# Reshaping an antibody against a VapC family toxin

A lone tryptophan sits on a helix of the target, offering its broad ring to an antibody's light chain. The target is a VapC family toxin from a type II toxin-antitoxin system of Gracilinema caldarium, and the binder is an antibody Fv. All structures and binding effects described here are computed, and none is measured.

Target sequence: MIIVLDASAGIEIGLGRENSQRYRETLEKATKIITSDLYKAEVTNVLWKYVKEKLLNKDEALQRLQYCLNLIDEFIDIADNNYESLIESIR

Starting design: VH: QVQLQQSGAELVKPGASVKLSCTPSGFSSKRVKIQWVKQRPEQGLEWIGRINISNGNTKYDPKFQGKATITADTSSNTAYLQLSSLTSEDTAVYYCASADPLQYTGPALDYWGQGTTVTVSS VL: DIEMTQSPSSLGVSVGEKVTMSCKSSQNLNYGDFDVAYVAWYQQKPGQSPKLLIYWAFLRASGVPDRFTGTGSGTDFTLTISSVKAEDLAVYYCQQKQNDSLTFGAGTKLELK

Backbone model:
């Protein structure tokens, strides 16, 4: 099973939020976890917003970022038309 | 305690193949990604590729496609590096390295195996 | 492909000296809108496995002395040793990670004058 993991789900897992365990259980069933090449920037921006709001310090945000990035097996170039076709074929 | 245990030294003939192993232990997740790194005598570090042991997903540096094959056995929790058509250029130490993907405080690649020396000689 | 260029290739130093070594990437390594880049520095002594010193460009790994400082973002990264000790004589490698691919620099060898 190939799973598409977006930034919001990655953040839910990376911050240990309420749904984190359910998402992790689903990810353990995957043969491959993919996302767009925008995932890294989107997750980074959310975590640094938490730093600016003083909900995380910089060290914590970087550690959470590393965790979010480690969830992904493959980043797909969003400018590549194959990404949209791949996502439609999985759904 | 997190560890990466590598297989022992190999002395092999040109043209042969060799298969090296790396067994992680003490990690908090079965989604451990094992990186393979080559270091020739008196040379720098070259990334070969990596594997996620739990699902077998791999990625290679293009320079090693056709030379290296990375596999895993989930039942033994072991990653393998196979090198084919060996030449003197393959004489090197081969490291496996990793980080725990579920530890918030773990830095990337802070766990390294001891290295496996492969010597290709006639 | 992202290339990591280290300079100098070797550096002669005296104990107690401040040293600085450079690592430059062929591409901007920042993630998102902030100066956040995944660059790591490793120390390798003869006959030993590499040891992680710095990750995320500036964070020290556990047990790394505070005389080691990483700085930089974008394309330019620096490792500084504020006061070299004899035990710091090693080869130092920078490393980037983008799209789950790794690239090491060629290394900077630190040796006694």

Numbering runs sequentially along each chain, without an antibody numbering scheme. Binder residues are marked heavy or light, and unmarked residues belong to the target.

## Round 1

What happens with heavy N55L in CDR-H2 and light Y38Q in CDR-L1?

Prediction: The pair ranks about the same as the starting design, which stays in place. Leucine cannot make the asparagine's hydrogen bonds to D73 and the T31 backbone, and rests against K32 and D73 instead. The glutamine hydrogen-bonds to Q66, which the tyrosine only grazes. Other bonds to the I72 and D73 backbone disappear, so gains and losses may cancel.

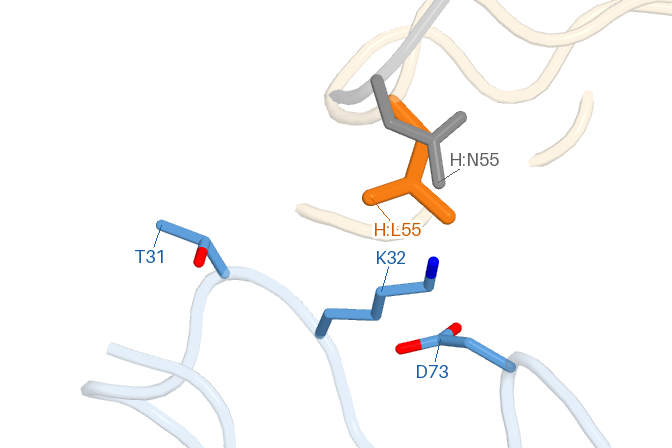
Heavy N55L near target T31, K32 and D73, with the old binder laid onto the new pose, the old side chain gray, the new one orange and target residues blue. The close-ups each come from a single predicted structure, whose polar contacts are dashed; the text goes by what most predictions agree on, which may be fewer bonds.

## Round 2

How does heavy K33R, in CDR-H1, affect the design?

Prediction: It ranks better and is carried forward. The lysine hydrogen-bonds to the I72 backbone. Arginine keeps that bond, reaches the N70 backbone and forms a salt bridge with D73. Both side chains are positive, so the advantage probably lies in arginine's broad guanidinium group, which can span backbone oxygens and an acid where the target's helix runs into a loop.

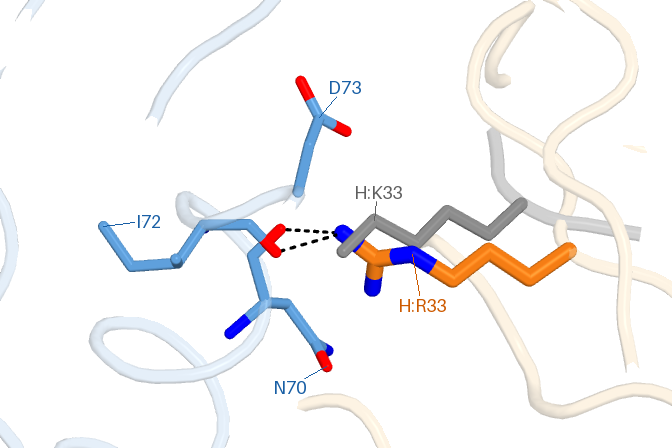
Heavy K33R with target N70, I72 and D73.

## Round 3

What does light N99R do in CDR-L3?

Prediction: Computed binding is essentially unchanged, and the swap is dropped. A hydrogen bond to K40 gives way to a salt bridge with D37. Trading one polar partner for another seems to bring no net benefit.

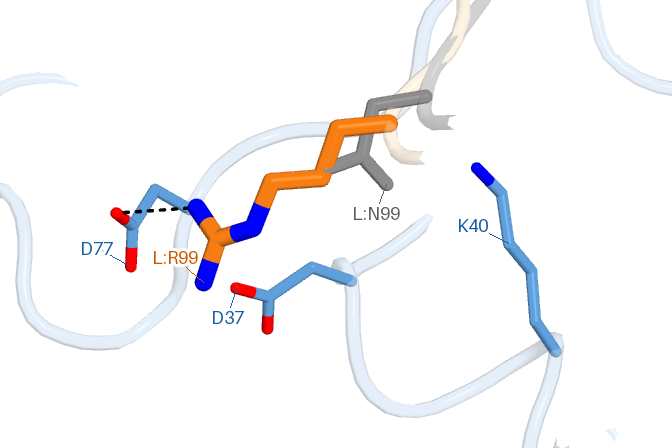
Light N99R with target D37, K40 and D77.

## Round 4

How do heavy A99H and heavy T105P in CDR-H3 fare alongside light F34N in CDR-L1?

Prediction: Modelled binding is stronger, and all three swaps join the best design so far. Neither old heavy residue touches the target steadily, whereas histidine hydrogen-bonds to N70 and proline lies against Q63. The light phenylalanine covers N45, W48 and K52; asparagine stays on W48, the target's tryptophan, and hydrogen-bonds to the others. Closer engagement of the target helix by CDR-H3 may help, but no swap can be credited alone.

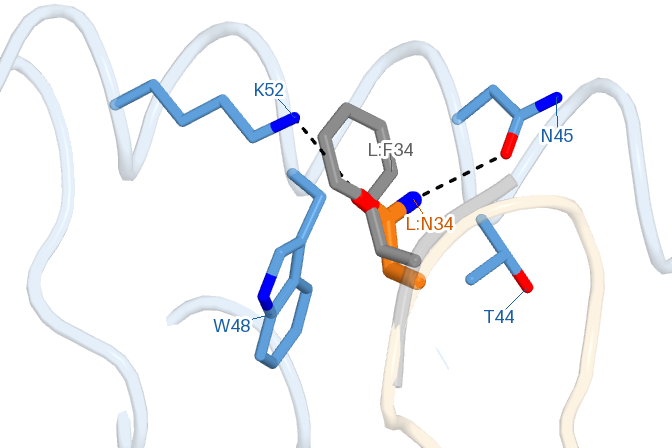
Light F34N with target T44, N45, W48 and K52.

## Round 5

What follows from heavy N55S in CDR-H2 with light D33P in CDR-L1?

Prediction: This design ranks better, so both swaps stay. The asparagine bonds to the T31 backbone, while the smaller serine sits against K32. Heavy S54 now meets T31, and heavy S29 and the heavy K30 backbone bond to E28.

Proline gives up the aspartate's bonds to N45, and light N34 loses its bonds to N45 and K52. A better heavy-chain fit or a stiffer light loop might outweigh those losses, though the two cannot be separated here.

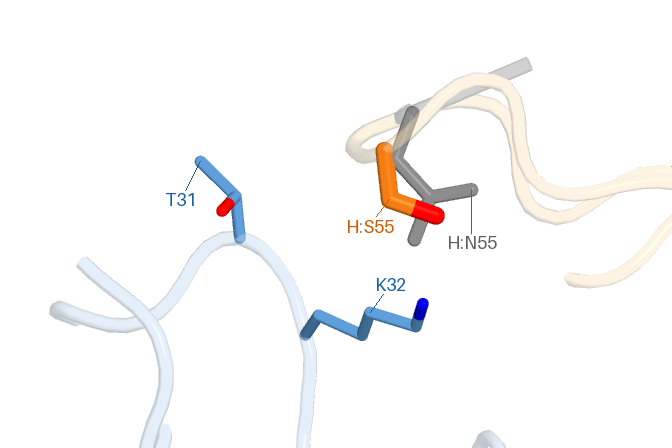
Heavy N55S with target T31 and K32.

## Round 6

Where do light G32L, light N34L and light Y38R, all in CDR-L1, leave the design?

Prediction: It ranks about level with the best design so far, and none of the swaps is kept. Light L32, like the glycine, finds no steady partner. Light L34 adds T44 to the existing W48 contact, and light R38 brushes Q66, as the tyrosine does, along with L69. The CDR-H1 bonds to E28 vanish, perhaps offset by new heavy-chain contacts with R24, A30 and T31.

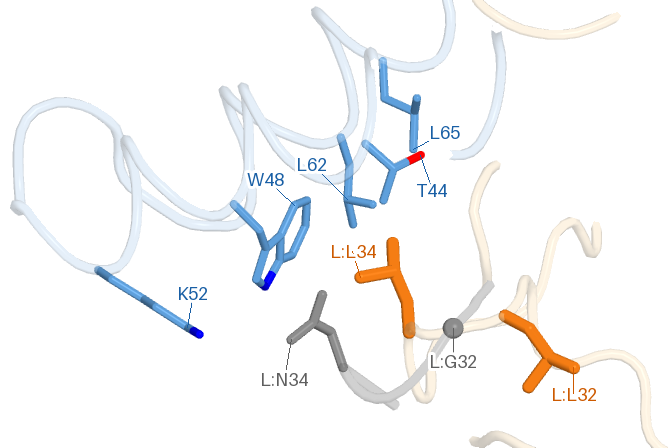
Light N34L and light G32L with target T44, W48, K52, L62 and L65.

## Round 7

What is the effect of heavy H99K and heavy Y104W in CDR-H3, plus light N34Y in CDR-L1?

Prediction: The trio ranks worse and is set aside. Lysine hardly reaches N70, where histidine sits closely. Tryptophan still lies against R64 and Y67 but lacks heavy Y104's hydrogen bonds to Q63 and R64. Light Y34 keeps W48 and adds T44 and a bond to N45, while CDR-H1 loses its E28 bonds. Removing the heavy tyrosine's hydroxyl is one plausible cost among several.

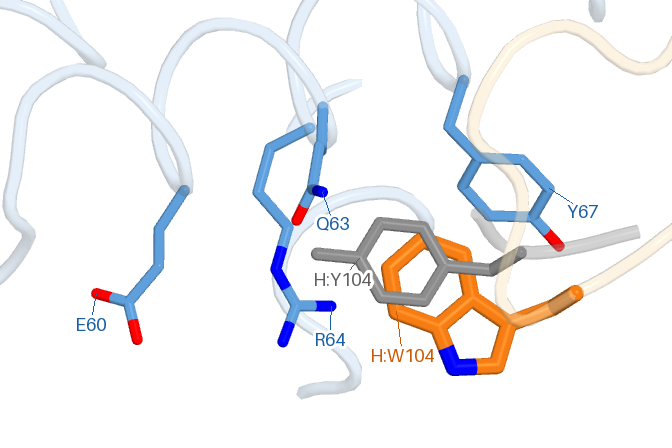
Heavy Y104W with target E60, Q63, R64 and Y67.

## Round 8

How does light Y38R in CDR-L1 combine with light K97E in CDR-L3?

Prediction: Expected binding is far weaker, and the pair is discarded. Beforehand, light K97 hydrogen-bonds to Q66 and light Y38 grazes it. The variant cannot be placed reliably, so its contacts are unknown. Because light Y38R is tolerated in round 6, the charge reversal is the likelier cause, although it is never tested alone.

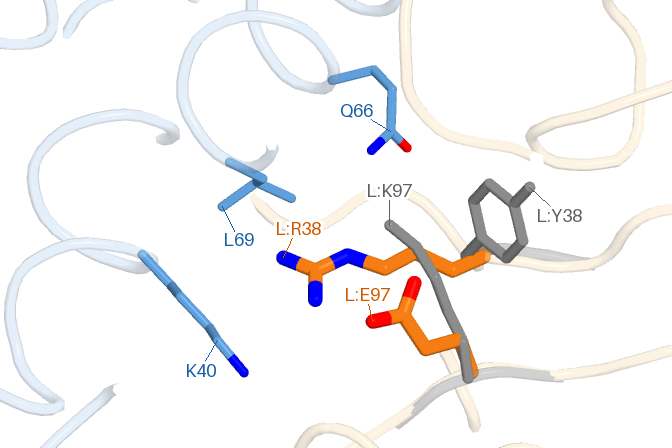
Light Y38R and light K97E with target K40, Q66 and L69, the variant laid onto the earlier design's pose.

## Round 9

What comes of heavy R31F in CDR-H1 with light Y38L in CDR-L1?

Prediction: The result ranks worse, and neither swap is adopted. The arginine forms salt bridges with E28 and D73, bonds to the L71 backbone and leans on I33. Phenylalanine offers only nonpolar contact with L27 and I33. The light leucine skims Q66 much as tyrosine does, which points to the arginine's lost polar contacts as the more probable cost.

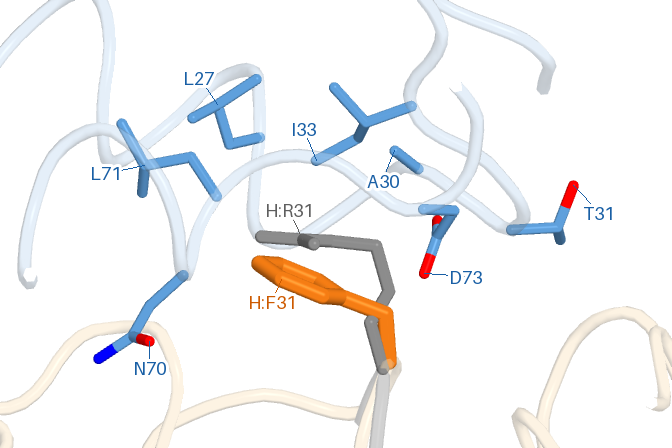
Heavy R31F with target residues including L27, I33, L71 and D73.

## Round 10

What about heavy R31Y in CDR-H1 together with light Y31I in CDR-L1?

Prediction: Modelled binding is far weaker, so the best design so far stands. The heavy tyrosine touches L27, E28 and I33 and bonds to the L27 and E28 backbone, but cannot replace arginine's salt bridges. The light isoleucine keeps its predecessor's contact with K40 and loses L69. Both the missing charge and the shorter reach may contribute.

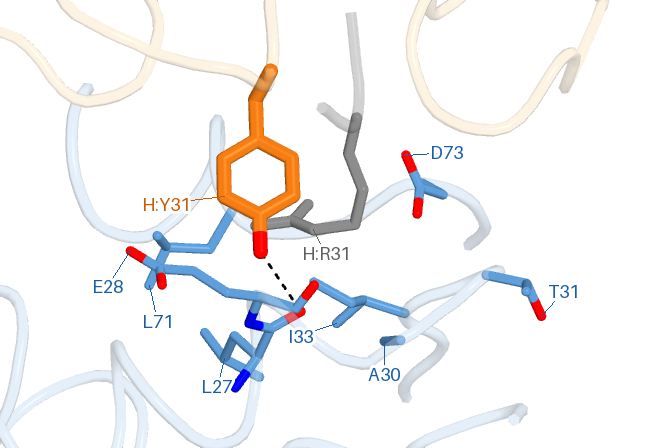
Heavy R31Y with target residues including L27, E28, I33 and D73.

## Round 11

How does the design respond to heavy L102I and heavy A108R in CDR-H3, with light W56F in CDR-L2?

Prediction: It ranks far worse, and all three swaps are dropped. Before them, heavy L102 rests on R24 and E28, heavy A108 just reaches Q66, and light W56 covers L62, L65 and L69 while hydrogen-bonding to Q66. No dependable arrangement emerges afterward. Phenylalanine is smaller than tryptophan and lacks its ring NH, and arginine might crowd Q66, but these explanations are conjecture.

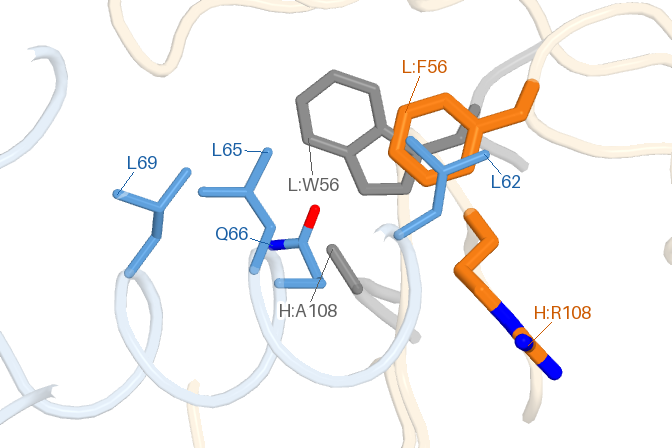
Light W56F and heavy A108R with target L62, L65, Q66 and L69.

## Round 12

What do heavy N57E in CDR-H2 and heavy L102K in CDR-H3 bring?

Prediction: Computed binding is far weaker, and neither is retained. The asparagine has only glancing contact with K32 and E74, while the leucine lies against R24 and E28. The variant's position is too uncertain for contacts to explain the result. Lysine near R24, or glutamate near E74, could introduce repulsion.

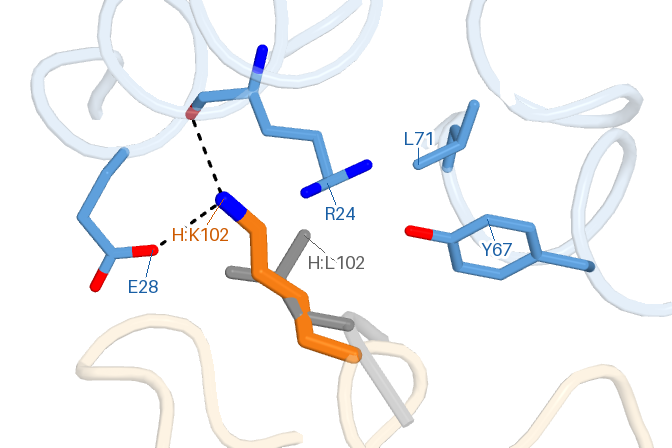
Heavy L102K with target R24, E28, Y67 and L71.

## Round 13

How do light Y31F in CDR-L1 and light S101P in CDR-L3 fare?

Prediction: Together they rank worse and are left behind. Phenylalanine holds the tyrosine's contact with K40 but loses L69, as isoleucine does in round 10. Neither serine nor proline touches the target steadily. The hydroxyl may help span the site, though proline could also alter its own loop.

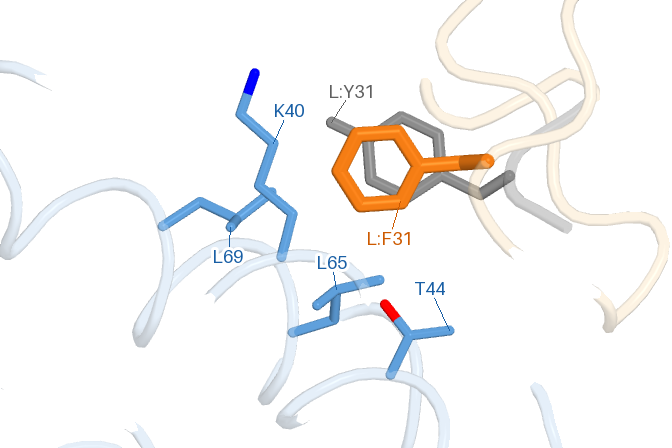
Light Y31F with target K40, T44, L65 and L69.

## Round 14

What does light N34L, in CDR-L1, do by itself?

Prediction: The ranking hardly moves, so asparagine stays. Leucine reaches T44 as well as W48. As in round 6, the heavy chain trades its bonds to E28 for contacts with R24, A30 and T31. Extra nonpolar contact beside W48 apparently brings no net gain.

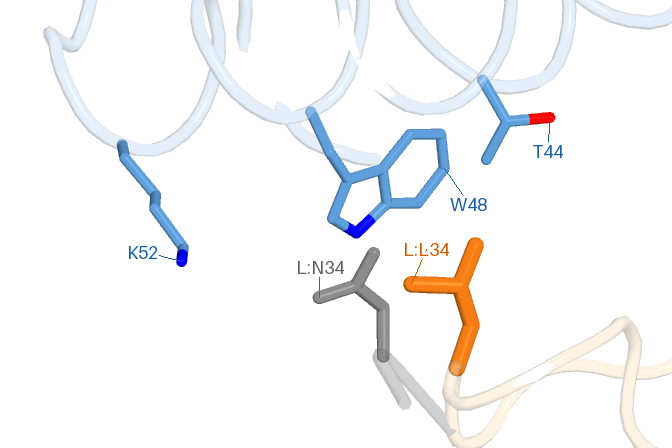
Light N34L with target T44, W48 and K52.

## Round 15

What results from heavy R50S in CDR-H2 and light L59D in CDR-L2?

Prediction: The pair ranks far worse and is not kept. Serine loses the arginine's faint contact with D73. The light leucine lies against target D59 and L62, whereas aspartate only brushes Q63, and the binder shifts on the target. An acid placed near target D59 may be repelled, but the lost arginine could matter too.

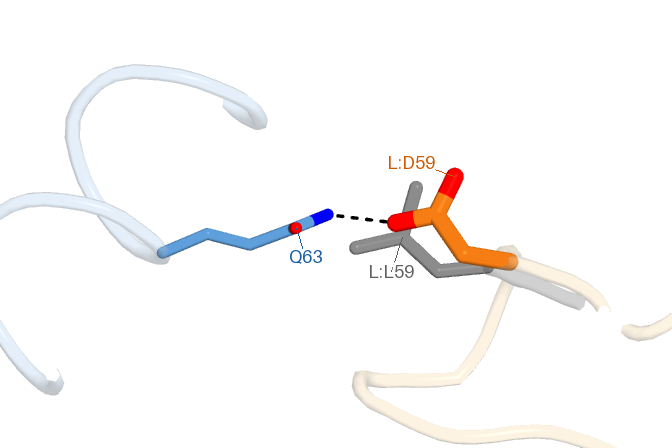
Light L59D with target Q63, the old binder laid onto the new pose.

## The final design

The overall best is the round 5 design, carrying heavy K33R, heavy N55S, heavy A99H, heavy T105P, light D33P and light F34N. It ranks far better than the start, and its interface is predicted with moderate confidence.

Final sequence: VH: QVQLQQSGAELVKPGASVKLSCTPSGFSSKRVRIQWVKQRPEQGLEWIGRINISSGNTKYDPKFQGKATITADTSSNTAYLQLSSLTSEDTAVYYCASHDPLQYPGPALDYWGQGTTVTVSS VL: DIEMTQSPSSLGVSVGEKVTMSCKSSQNLNYGPNDVAYVAWYQQKPGQSPKLLIYWAFLRASGVPDRFTGTGSGTDFTLTISSVKAEDLAVYYCQQKQNDSLTFGAGTKLELK

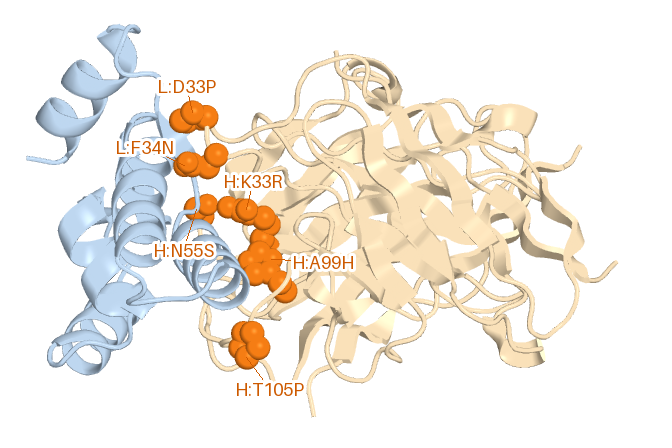
The whole final complex, with the target pale blue, the binder pale orange and side chains that differ from the start as orange spheres.

## What this target wants

The predictions favor arginine at heavy 31 and heavy 33, facing the acids E28 and D73 and the backbone around I72. Only heavy 33 is tested in isolation. Along the helix from K58 to N70, they favor tyrosine at heavy 104, tryptophan at light 56 over the leucine patch, leucine at light 59 and lysine at light 97 beside Q66. Tyrosine at light 31 spans K40 and L69, and leucine at heavy 102 meets R24 and E28.

Histidine at heavy 99, a small serine at heavy 55 and prolines at heavy 105 and light 33 are favored as parts of combinations. Beside W48, light 34 accepts asparagine or leucine about equally.

The predictions argue against aromatics at heavy 31, smaller side chains at light 31 or light 56, acids at light 59 or light 97, and new charges at heavy 57, heavy 102 or heavy 108. Each of these cautions rests on swaps made together, so it is firmer for the combination than for any single position.